Mutations at the interface between a nanobody and an Aeromonas DUF6932 family protein

The surface covered by the nanobody comprised helical segments, neighbouring strand residues and a connecting loop of a DUF6932 family protein from Aeromonas. The target sequence, which may be one domain of that protein, and the starting design are given below.

Target: MTNVAHTPLHPLGFKDLQLVEIYDFFVAPFAGSNRRQPLATNLTLYIQQLAAILTPNNVRFEVWIDGSFCTDKMEPNDVDVLVSCSGADLNGLPVAAQQNLSVLVNNNFTKTNFNIDAYFCPSDDVNNRSYWRGWFLFDRNENPKGVARINL

Starting nanobody: EVQLQASGGGLVQAGGSLRLSCAASGRILNIFDIAWFRQAPGKEREFVTAIPWQRGDTSYTDSVKGRFTISRDNAKNTVYLEMNSLKPEDTAVYYCATALSVPDDRIGEPDAYDYWGQGTQVTVSS

Backbone model:
Amino acid sequence: MTNVAHTPLHPLGFKDLQLVEIYDFFVAPFAGSNRRQPLATNLTLYIQQLAAILTPNNVRFEVWIDGSFCTDKMEPNDVDVLVSCSGADLNGLPVAAQQNLSVLVNNNFTKTNFNIDAYFCPSDDVNNRSYWRGWFLFDRNENPKGVARINL
Amino acid sequence: EVQLQASGGGLVQAGGSLRLSCAASGRILNIFDIAWFRQAPGKEREFVTAIPWQRGDTSYTDSVKGRFTISRDNAKNTVYLEMNSLKPEDTAVYYCATALSVPDDRIGEPDAYDYWGQGTQVTVSS
């Protein structure tokens, strides 16, 4: 959850981005940042690895990007990410794909390998999705804020 | 569809130990949050313990902390509940349940879990 002292890069709701827009949105405006380019590179690689598992199996997914990375903070420490896809689609994945996904979205793994603090939400679970919308789309003072989103 | 089978129950004297198993057929458990619930005669189903797959730590209801241990063995596609220092008040039917994701504040709520196994009876005599 971001510090209220930093302004969100997107003021309200979802800012929809393409994967190729990550650098231009999160890095290019921050001349002199030491941490933003490595974080953006890791985020891009992470989303590509998710796609490598899910896209061949016709499972669409979305990634919500938040935390101080999604604010005007010059040197964020990590990236908060929520991965969301249909629970029904996940249940239909081949065993090998489920095994690979279980490693890739595990929070200890993402923190260690990508500096990503990861969350997961089955997109067809209405209560779960409402919970995470509350977590991501509001600051600690319960004021609305925006987050970035990539759909694949 | 996930099909769950809970087993390992039985009769044991107070102070004894049991190991319950929850196995799935046709599906790996690696991508599920898994919980054990129990129901004593005439009582509501209550939360015992949970083990997440994605983030967070194992959790236990206060009355079993230090005595029960939940674990998963991905190679055997099985989740275990090791129950030690059993007490008569642990007597109940024990159920395993799964969901792809359970929010932290709903871990103890039966409605948060999508798939349930048949129960296994645990009886602890004094």

All structures and outcomes were computed, and none was confirmed by experiment. Residues were numbered sequentially along each chain rather than by an antibody scheme. Every mutation was made in the nanobody, and each variant was built on and compared with the best design so far, termed the reference.

P103->V replaced a CDR3 proline that lay against target Y131. The variant's affinity was estimated to be higher than that of the starting design, and it became the reference. Valine kept the Y131 contact and also reached target N128, although binder S101 lost a hydrogen bond to the backbone of target F120. A branched side chain may have covered this helical surface better than the proline ring.

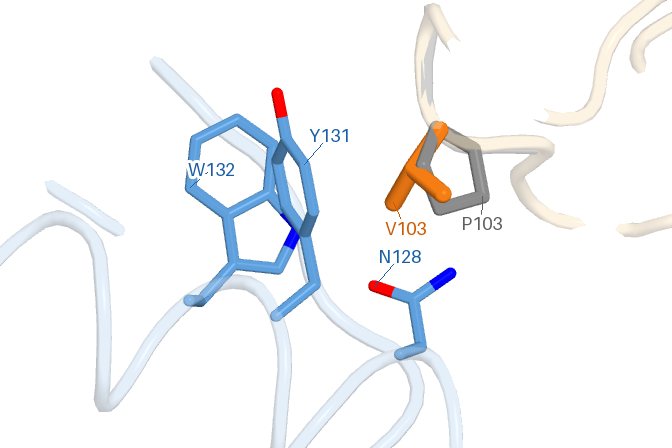
P103->V near target N128, Y131 and W132, with the old side chain in gray, the new one in orange and target residues in blue. Each close-up shows one of several predicted models, with close polar atoms joined by dashes; the text counts only contacts that most of the models share.

I28->W altered a CDR1 residue that rested on target Q98 and Q99. Introducing it brought a large decline in predicted binding, and the reference was kept. The variant could not be placed reliably on the target, so its contacts were unknown. The indole may have been too bulky to sit against this helix.

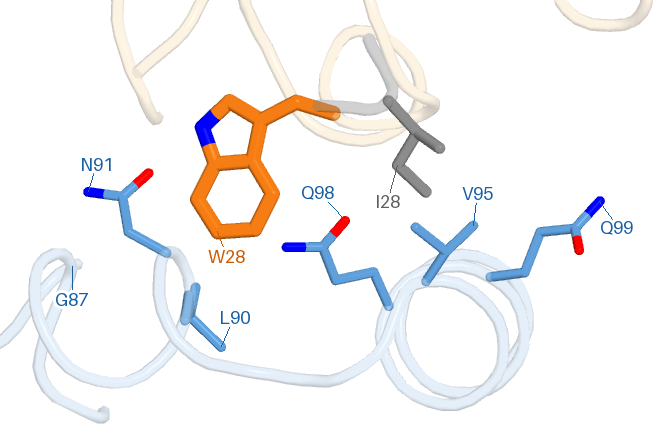
I28->W near target L90, N91, V95, Q98 and Q99.

I31->F, also in CDR1, replaced an isoleucine touching target Q98 and S102. The variant was expected to bind more strongly than the reference and took its place. The ring retained both contacts and extended to target L90 and L101, while binder N30 gained a hydrogen bond to target S102. Burial of the two leucines probably outweighed the packing lost at binder positions 28, 100 and 103.

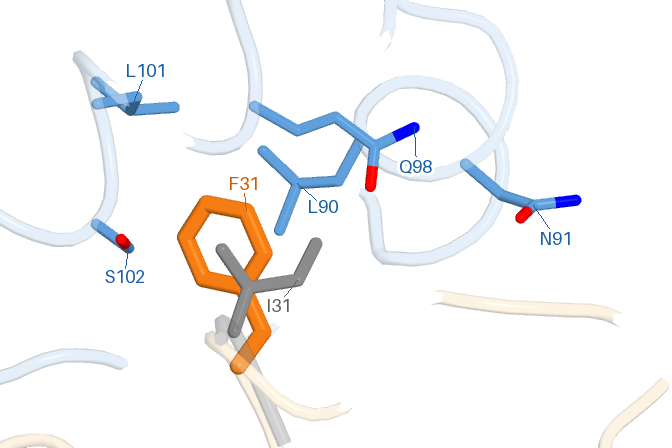
I31->F near target L90, Q98, L101 and S102.

R27->N shortened a CDR1 side chain that both hydrogen-bonded to and lay against target N91. Estimated affinity was far below that of the reference, and the mutation was dropped. Asparagine touched target V95 instead, and binder I28, W53 and Q54 each lost a contact, despite gains elsewhere. The length of arginine seemed necessary to reach N91 and may have helped hold the nanobody in position.

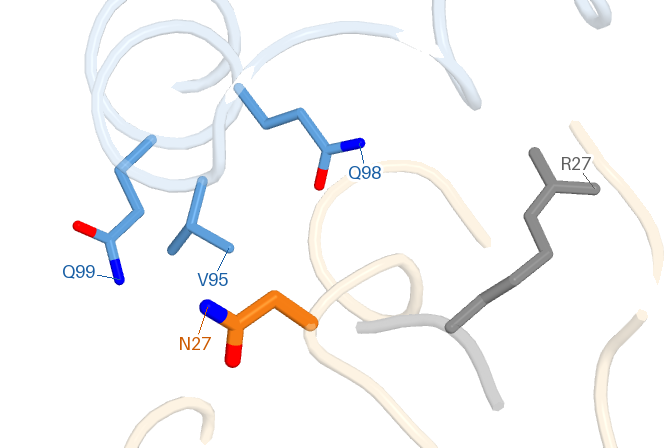
R27->N near target V95, Q98 and Q99, with the previous binder superimposed on the new pose.

S101->D changed a CDR3 serine that touched target P122 and formed a backbone hydrogen bond with target N128. The result was a steep fall in modelled binding, so the reference stood. No dependable binding arrangement emerged. One possible cause was the cost of burying a carboxylate near the backbone of target F120, where serine had earlier made a hydrogen bond and aspartate would have no side-chain hydrogen to donate.

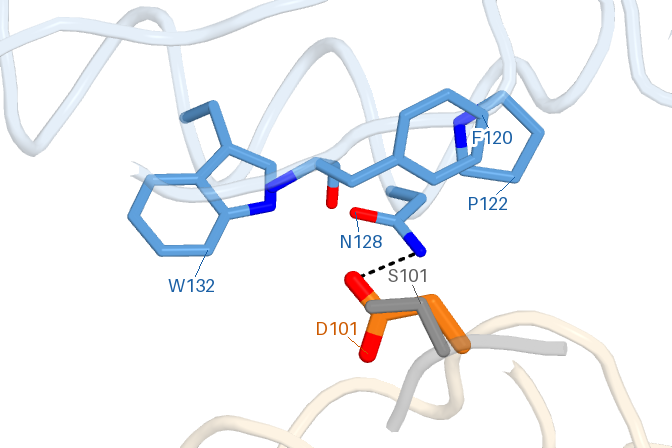
S101->D near target F120, P122, N128 and W132.

L100->M, S101->Q and V103->I were introduced together in CDR3, where L100 and S101 touched target P122, S101 bonded through its backbone to target N128, and V103 touched target Y131. Binding was predicted to be stronger, and the triple variant became the reference. M100 added contacts with target G87 and F120. Q101 hydrogen-bonded to the target F120 backbone and, like I103, packed against target N128, while binder D104 came into contact with target Y131. The longer side chains apparently filled the interface more completely, but no single mutation could be credited.

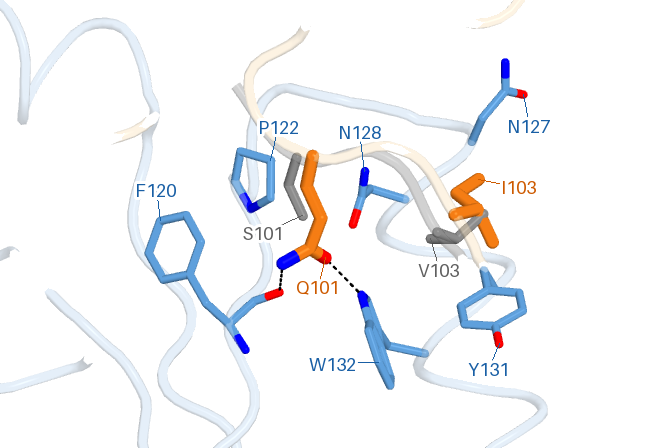
S101->Q and V103->I near target F120, P122, N128 and Y131.

F31->L, Q54->F and D104->W spanned all three CDRs. F31 had covered target L90, Q98, L101 and S102, and D104 had touched target Y131. Q54, in CDR2, had hydrogen-bonded to the backbone of target V105, N107 and A118 and packed against V105, Y119 and F120. The variant's affinity was estimated to be much lower than that of the reference, and it was discarded. L31 no longer reached target L101, F54 packed without hydrogen bonds, and W104 lay on target W135. Binder R27, N30 and W53 also lost hydrogen bonds. The missing polar contacts offered a plausible explanation, though this variant could not separate the three mutations.

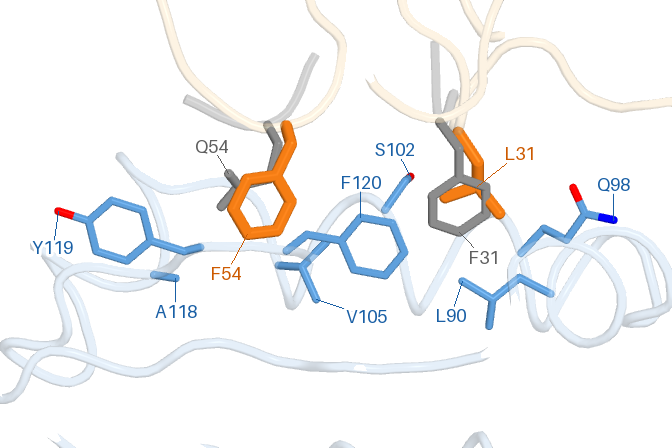
Q54->F and F31->L near target L90, Q98, S102, V105, A118, Y119 and F120.

F31->I, R55->K and D104->T again replaced the ring covering target L90, Q98, L101 and S102 and the aspartate on target Y131. R55, in CDR2, had formed a salt bridge with target D117, bonded to the A118 backbone and touched N107 and Y119. The combination produced a large drop in predicted binding and was not retained. I31 only grazed target Q98 and S102, K55 touched only target N107, and T104 made no consistent contact. All three sites had loosened, so the loss could not be assigned to one of them from this variant.

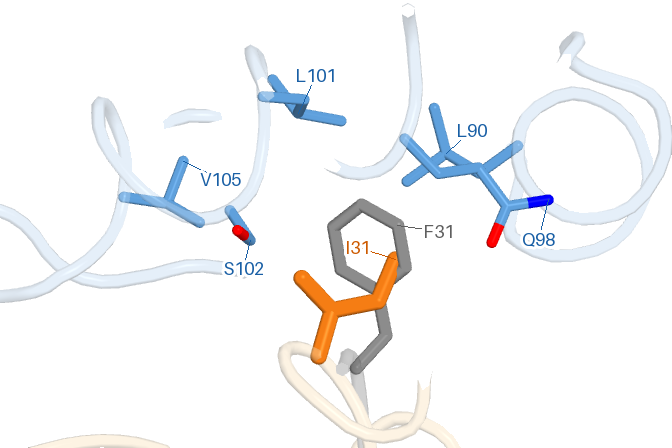
F31->I near target L90, Q98, L101 and S102.

Q54->I removed the amide that bonded to the backbone of target V105 and A118. Weaker binding was expected than for the reference, which remained in place. Isoleucine kept the backbone-to-backbone bond with target N107 and still touched V105 and F120, but lost both side-chain hydrogen bonds and the Y119 contact. Hydrophobic packing alone was apparently a poor substitute beside these backbone polar groups.

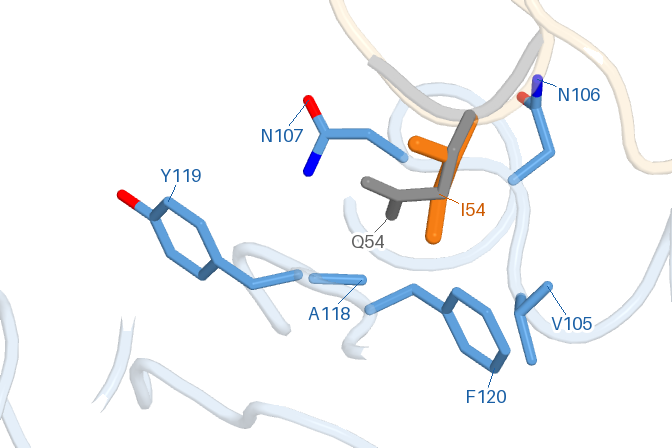
Q54->I near target V105, N107, A118, Y119 and F120.

R55->K, made alone, exchanged the arginine that paired with target D117 and bonded to the A118 backbone. Estimated affinity was close to that of the reference, and arginine was kept. Lysine here preserved the salt bridge and the contacts with target N107 and Y119, and hydrogen-bonded to Y119 instead of A118. A long, positively charged side chain seemed sufficient, making this mutation unlikely to be the sole cause of the earlier triple variant's decline.

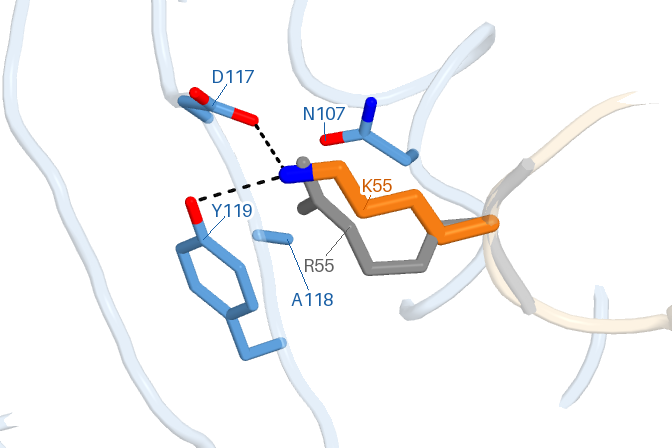
R55->K near target N107, D117, A118 and Y119.

I103->N put a polar side chain in place of the isoleucine resting on target N128 and Y131. It led to a decline in modelled binding and was not carried forward. Asparagine touched only Y131, binder Q101 lost its bond to the target F120 backbone, and binder D104 left target Y131. Together with the earlier valine result, this suggested that a branched hydrophobic residue suited the site and helped position its CDR3 neighbours.

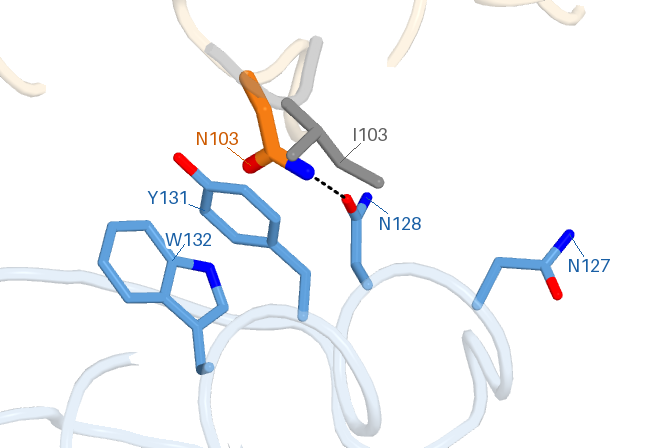
I103->N near target N128, Y131 and W132.

D104->R reversed the charge of the CDR3 residue touching target Y131. The variant was predicted to bind on a par with the reference, which was unchanged. Arginine lay against target W135 instead. Because opposite charges fared alike, the position probably made no important electrostatic contribution.

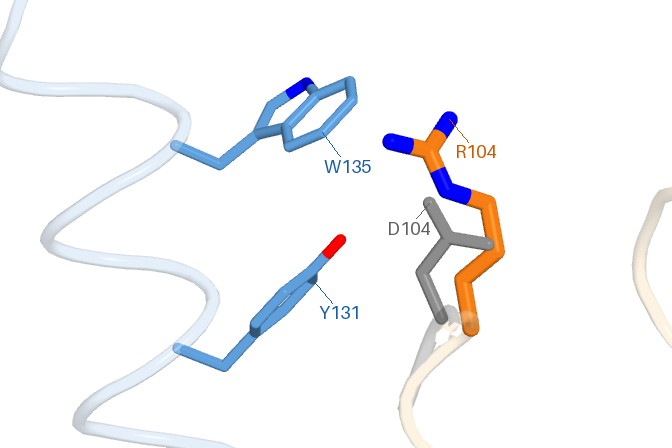
D104->R near target Y131 and W135.

F31->V reduced the side chain spanning target L90, Q98, L101 and S102. Affinity was estimated to be lower than that of the reference, and phenylalanine was retained. Valine touched only L90 and S102, and binder R27 and N30 lost their hydrogen bonds to target N91 and S102. Like isoleucine, it branches close to the backbone, and it probably lacked the reach to fill this patch.

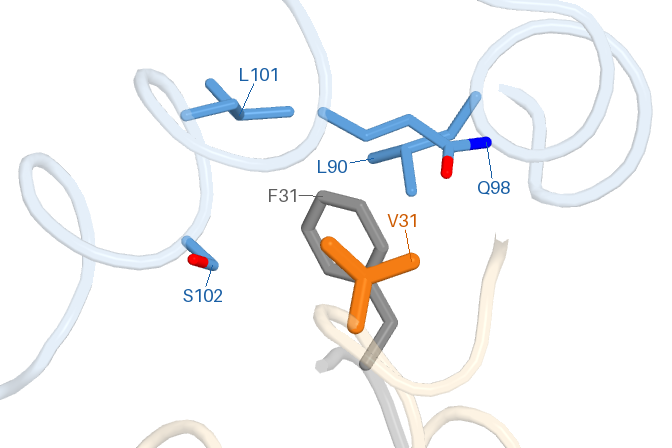
F31->V near target L90, Q98, L101 and S102.

D104->V removed the charge from the residue beside target Y131. It brought no clear shift in predicted binding, so the reference was kept. Valine made only a marginal contact with Y131, and binder I103 lost its contact with target N128. The position again appeared peripheral to the interface.

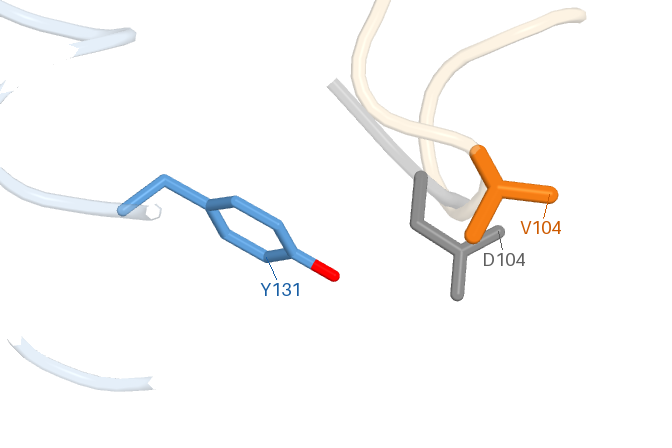
D104->V near target Y131.

Q54->F, now tested singly, replaced the glutamine bonded to the backbone of target V105, N107 and A118. The variant was expected to bind far more weakly than the reference and was set aside. The ring packed against target V105, A118, Y119 and F120 but formed no hydrogen bonds, and those of binder R27 and N30 also disappeared. Its bulk may have displaced the nanobody enough to disturb CDR1. This mutation alone could have accounted for the large decline in the triple variant that contained it.

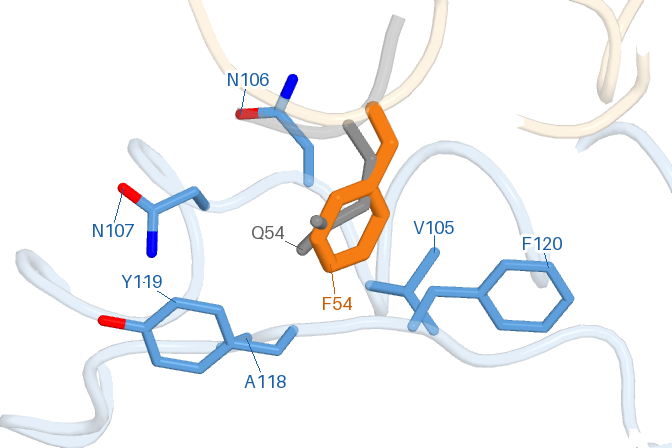
Q54->F near target V105, N107, A118, Y119 and F120.

F31->L was likewise tested singly, replacing the ring on target L90, Q98, L101 and S102. Its estimated affinity was similar to that of the reference, which was not replaced. Leucine missed L101 but held the other three residues, and binder I28 gained a contact with target V95. Aromaticity therefore seemed dispensable. Phenylalanine and leucine both bridged target L90 and Q98, whereas isoleucine and valine did not, which also made F31->I a likely contributor to the decline of the triple variant that carried it.

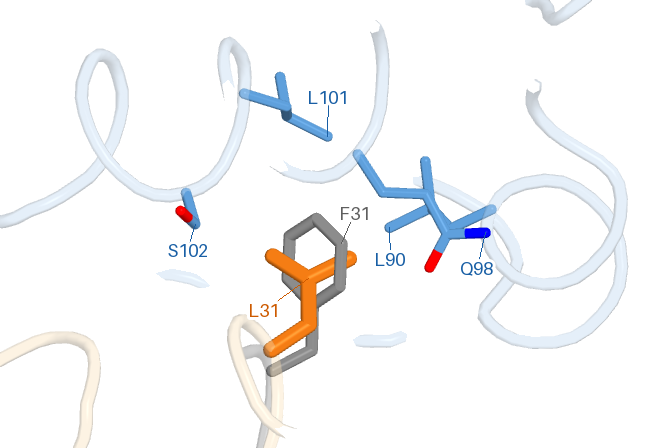
F31->L near target L90, Q98, L101 and S102.

Q54->H substituted an imidazole for the amide that bonded to target V105 and A118 and lay among V105, Y119 and F120. The change reduced modelled binding, and glutamine was kept. Histidine reproduced all the hydrogen bonds and lost only the packing against V105, so the contacts explained the decline only in part. The rigid ring may have made those bonds with poorer geometry than the flexible glutamine.

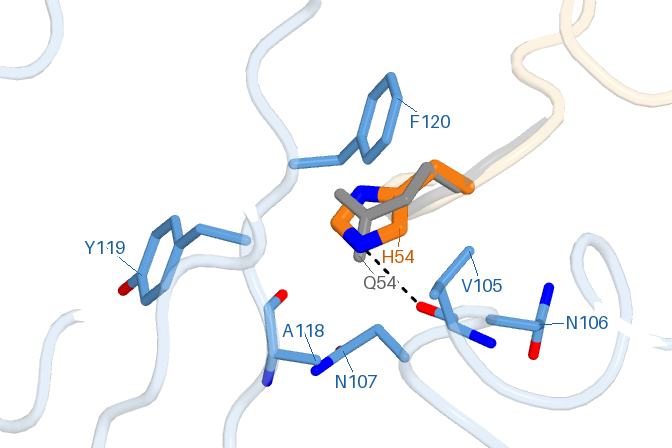
Q54->H near target V105, N107, A118, Y119 and F120.

Q54->W placed an indole where glutamine bonded to the backbone of target V105 and A118. Binding was predicted to be much weaker than for the reference, and the variant was discarded. Tryptophan kept the backbone bond with target N107 and touched Y119, F120 and W132, but the side-chain hydrogen bonds were lost, as were those of binder R27, N30 and W53. As with phenylalanine, a large ring apparently disrupted more of the interface than its packing could repay.

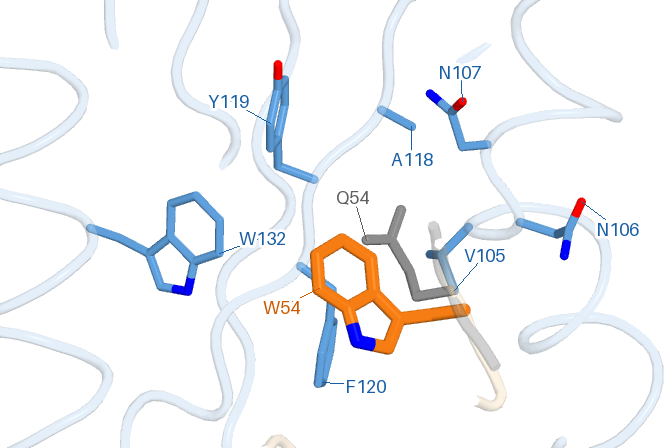
Q54->W near target V105, A118, Y119, F120 and W132.

The best design overall was the reference established by the CDR3 triple variant. It differed from the start by I31->F, L100->M, S101->Q and P103->I, the last by way of valine. Its interface was modelled with confidence, and its predicted binding was far stronger than that of the starting nanobody.

Final design: EVQLQASGGGLVQAGGSLRLSCAASGRILNFFDIAWFRQAPGKEREFVTAIPWQRGDTSYTDSVKGRFTISRDNAKNTVYLEMNSLKPEDTAVYYCATAMQVIDDRIGEPDAYDYWGQGTQVTVSS

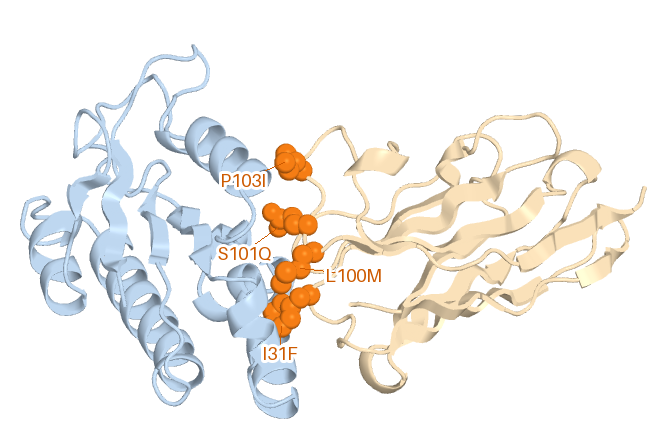
The whole final complex, with the target in pale blue, the binder in pale orange and the side chains that differ from the start as orange spheres.

The predictions favored a binder that paired precise hydrogen bonding to the target's backbone with hydrophobic packing on the flanking helices. In CDR2, glutamine at position 54 outperformed every replacement, presumably because a slender, flexible amide could bond to target V105 and A118 while lying against Y119 and F120. Position 55 accepted arginine or lysine opposite target D117. In CDR1, the predictions favored arginine at 27 to reach target N91, and phenylalanine or leucine at 31 to span target L90 and Q98. In CDR3, they favored a branched hydrophobic residue at 103 against target N128 and Y131, with methionine at 100 and glutamine at 101 near target F120 and P122 supported only as part of a combination. Position 104 tolerated acidic, basic and hydrophobic residues. The substitutions to avoid, on these predictions, were large aromatics at 54 and tryptophan at 28, asparagine at 27 or 103, valine or isoleucine at 31, and aspartate at 101.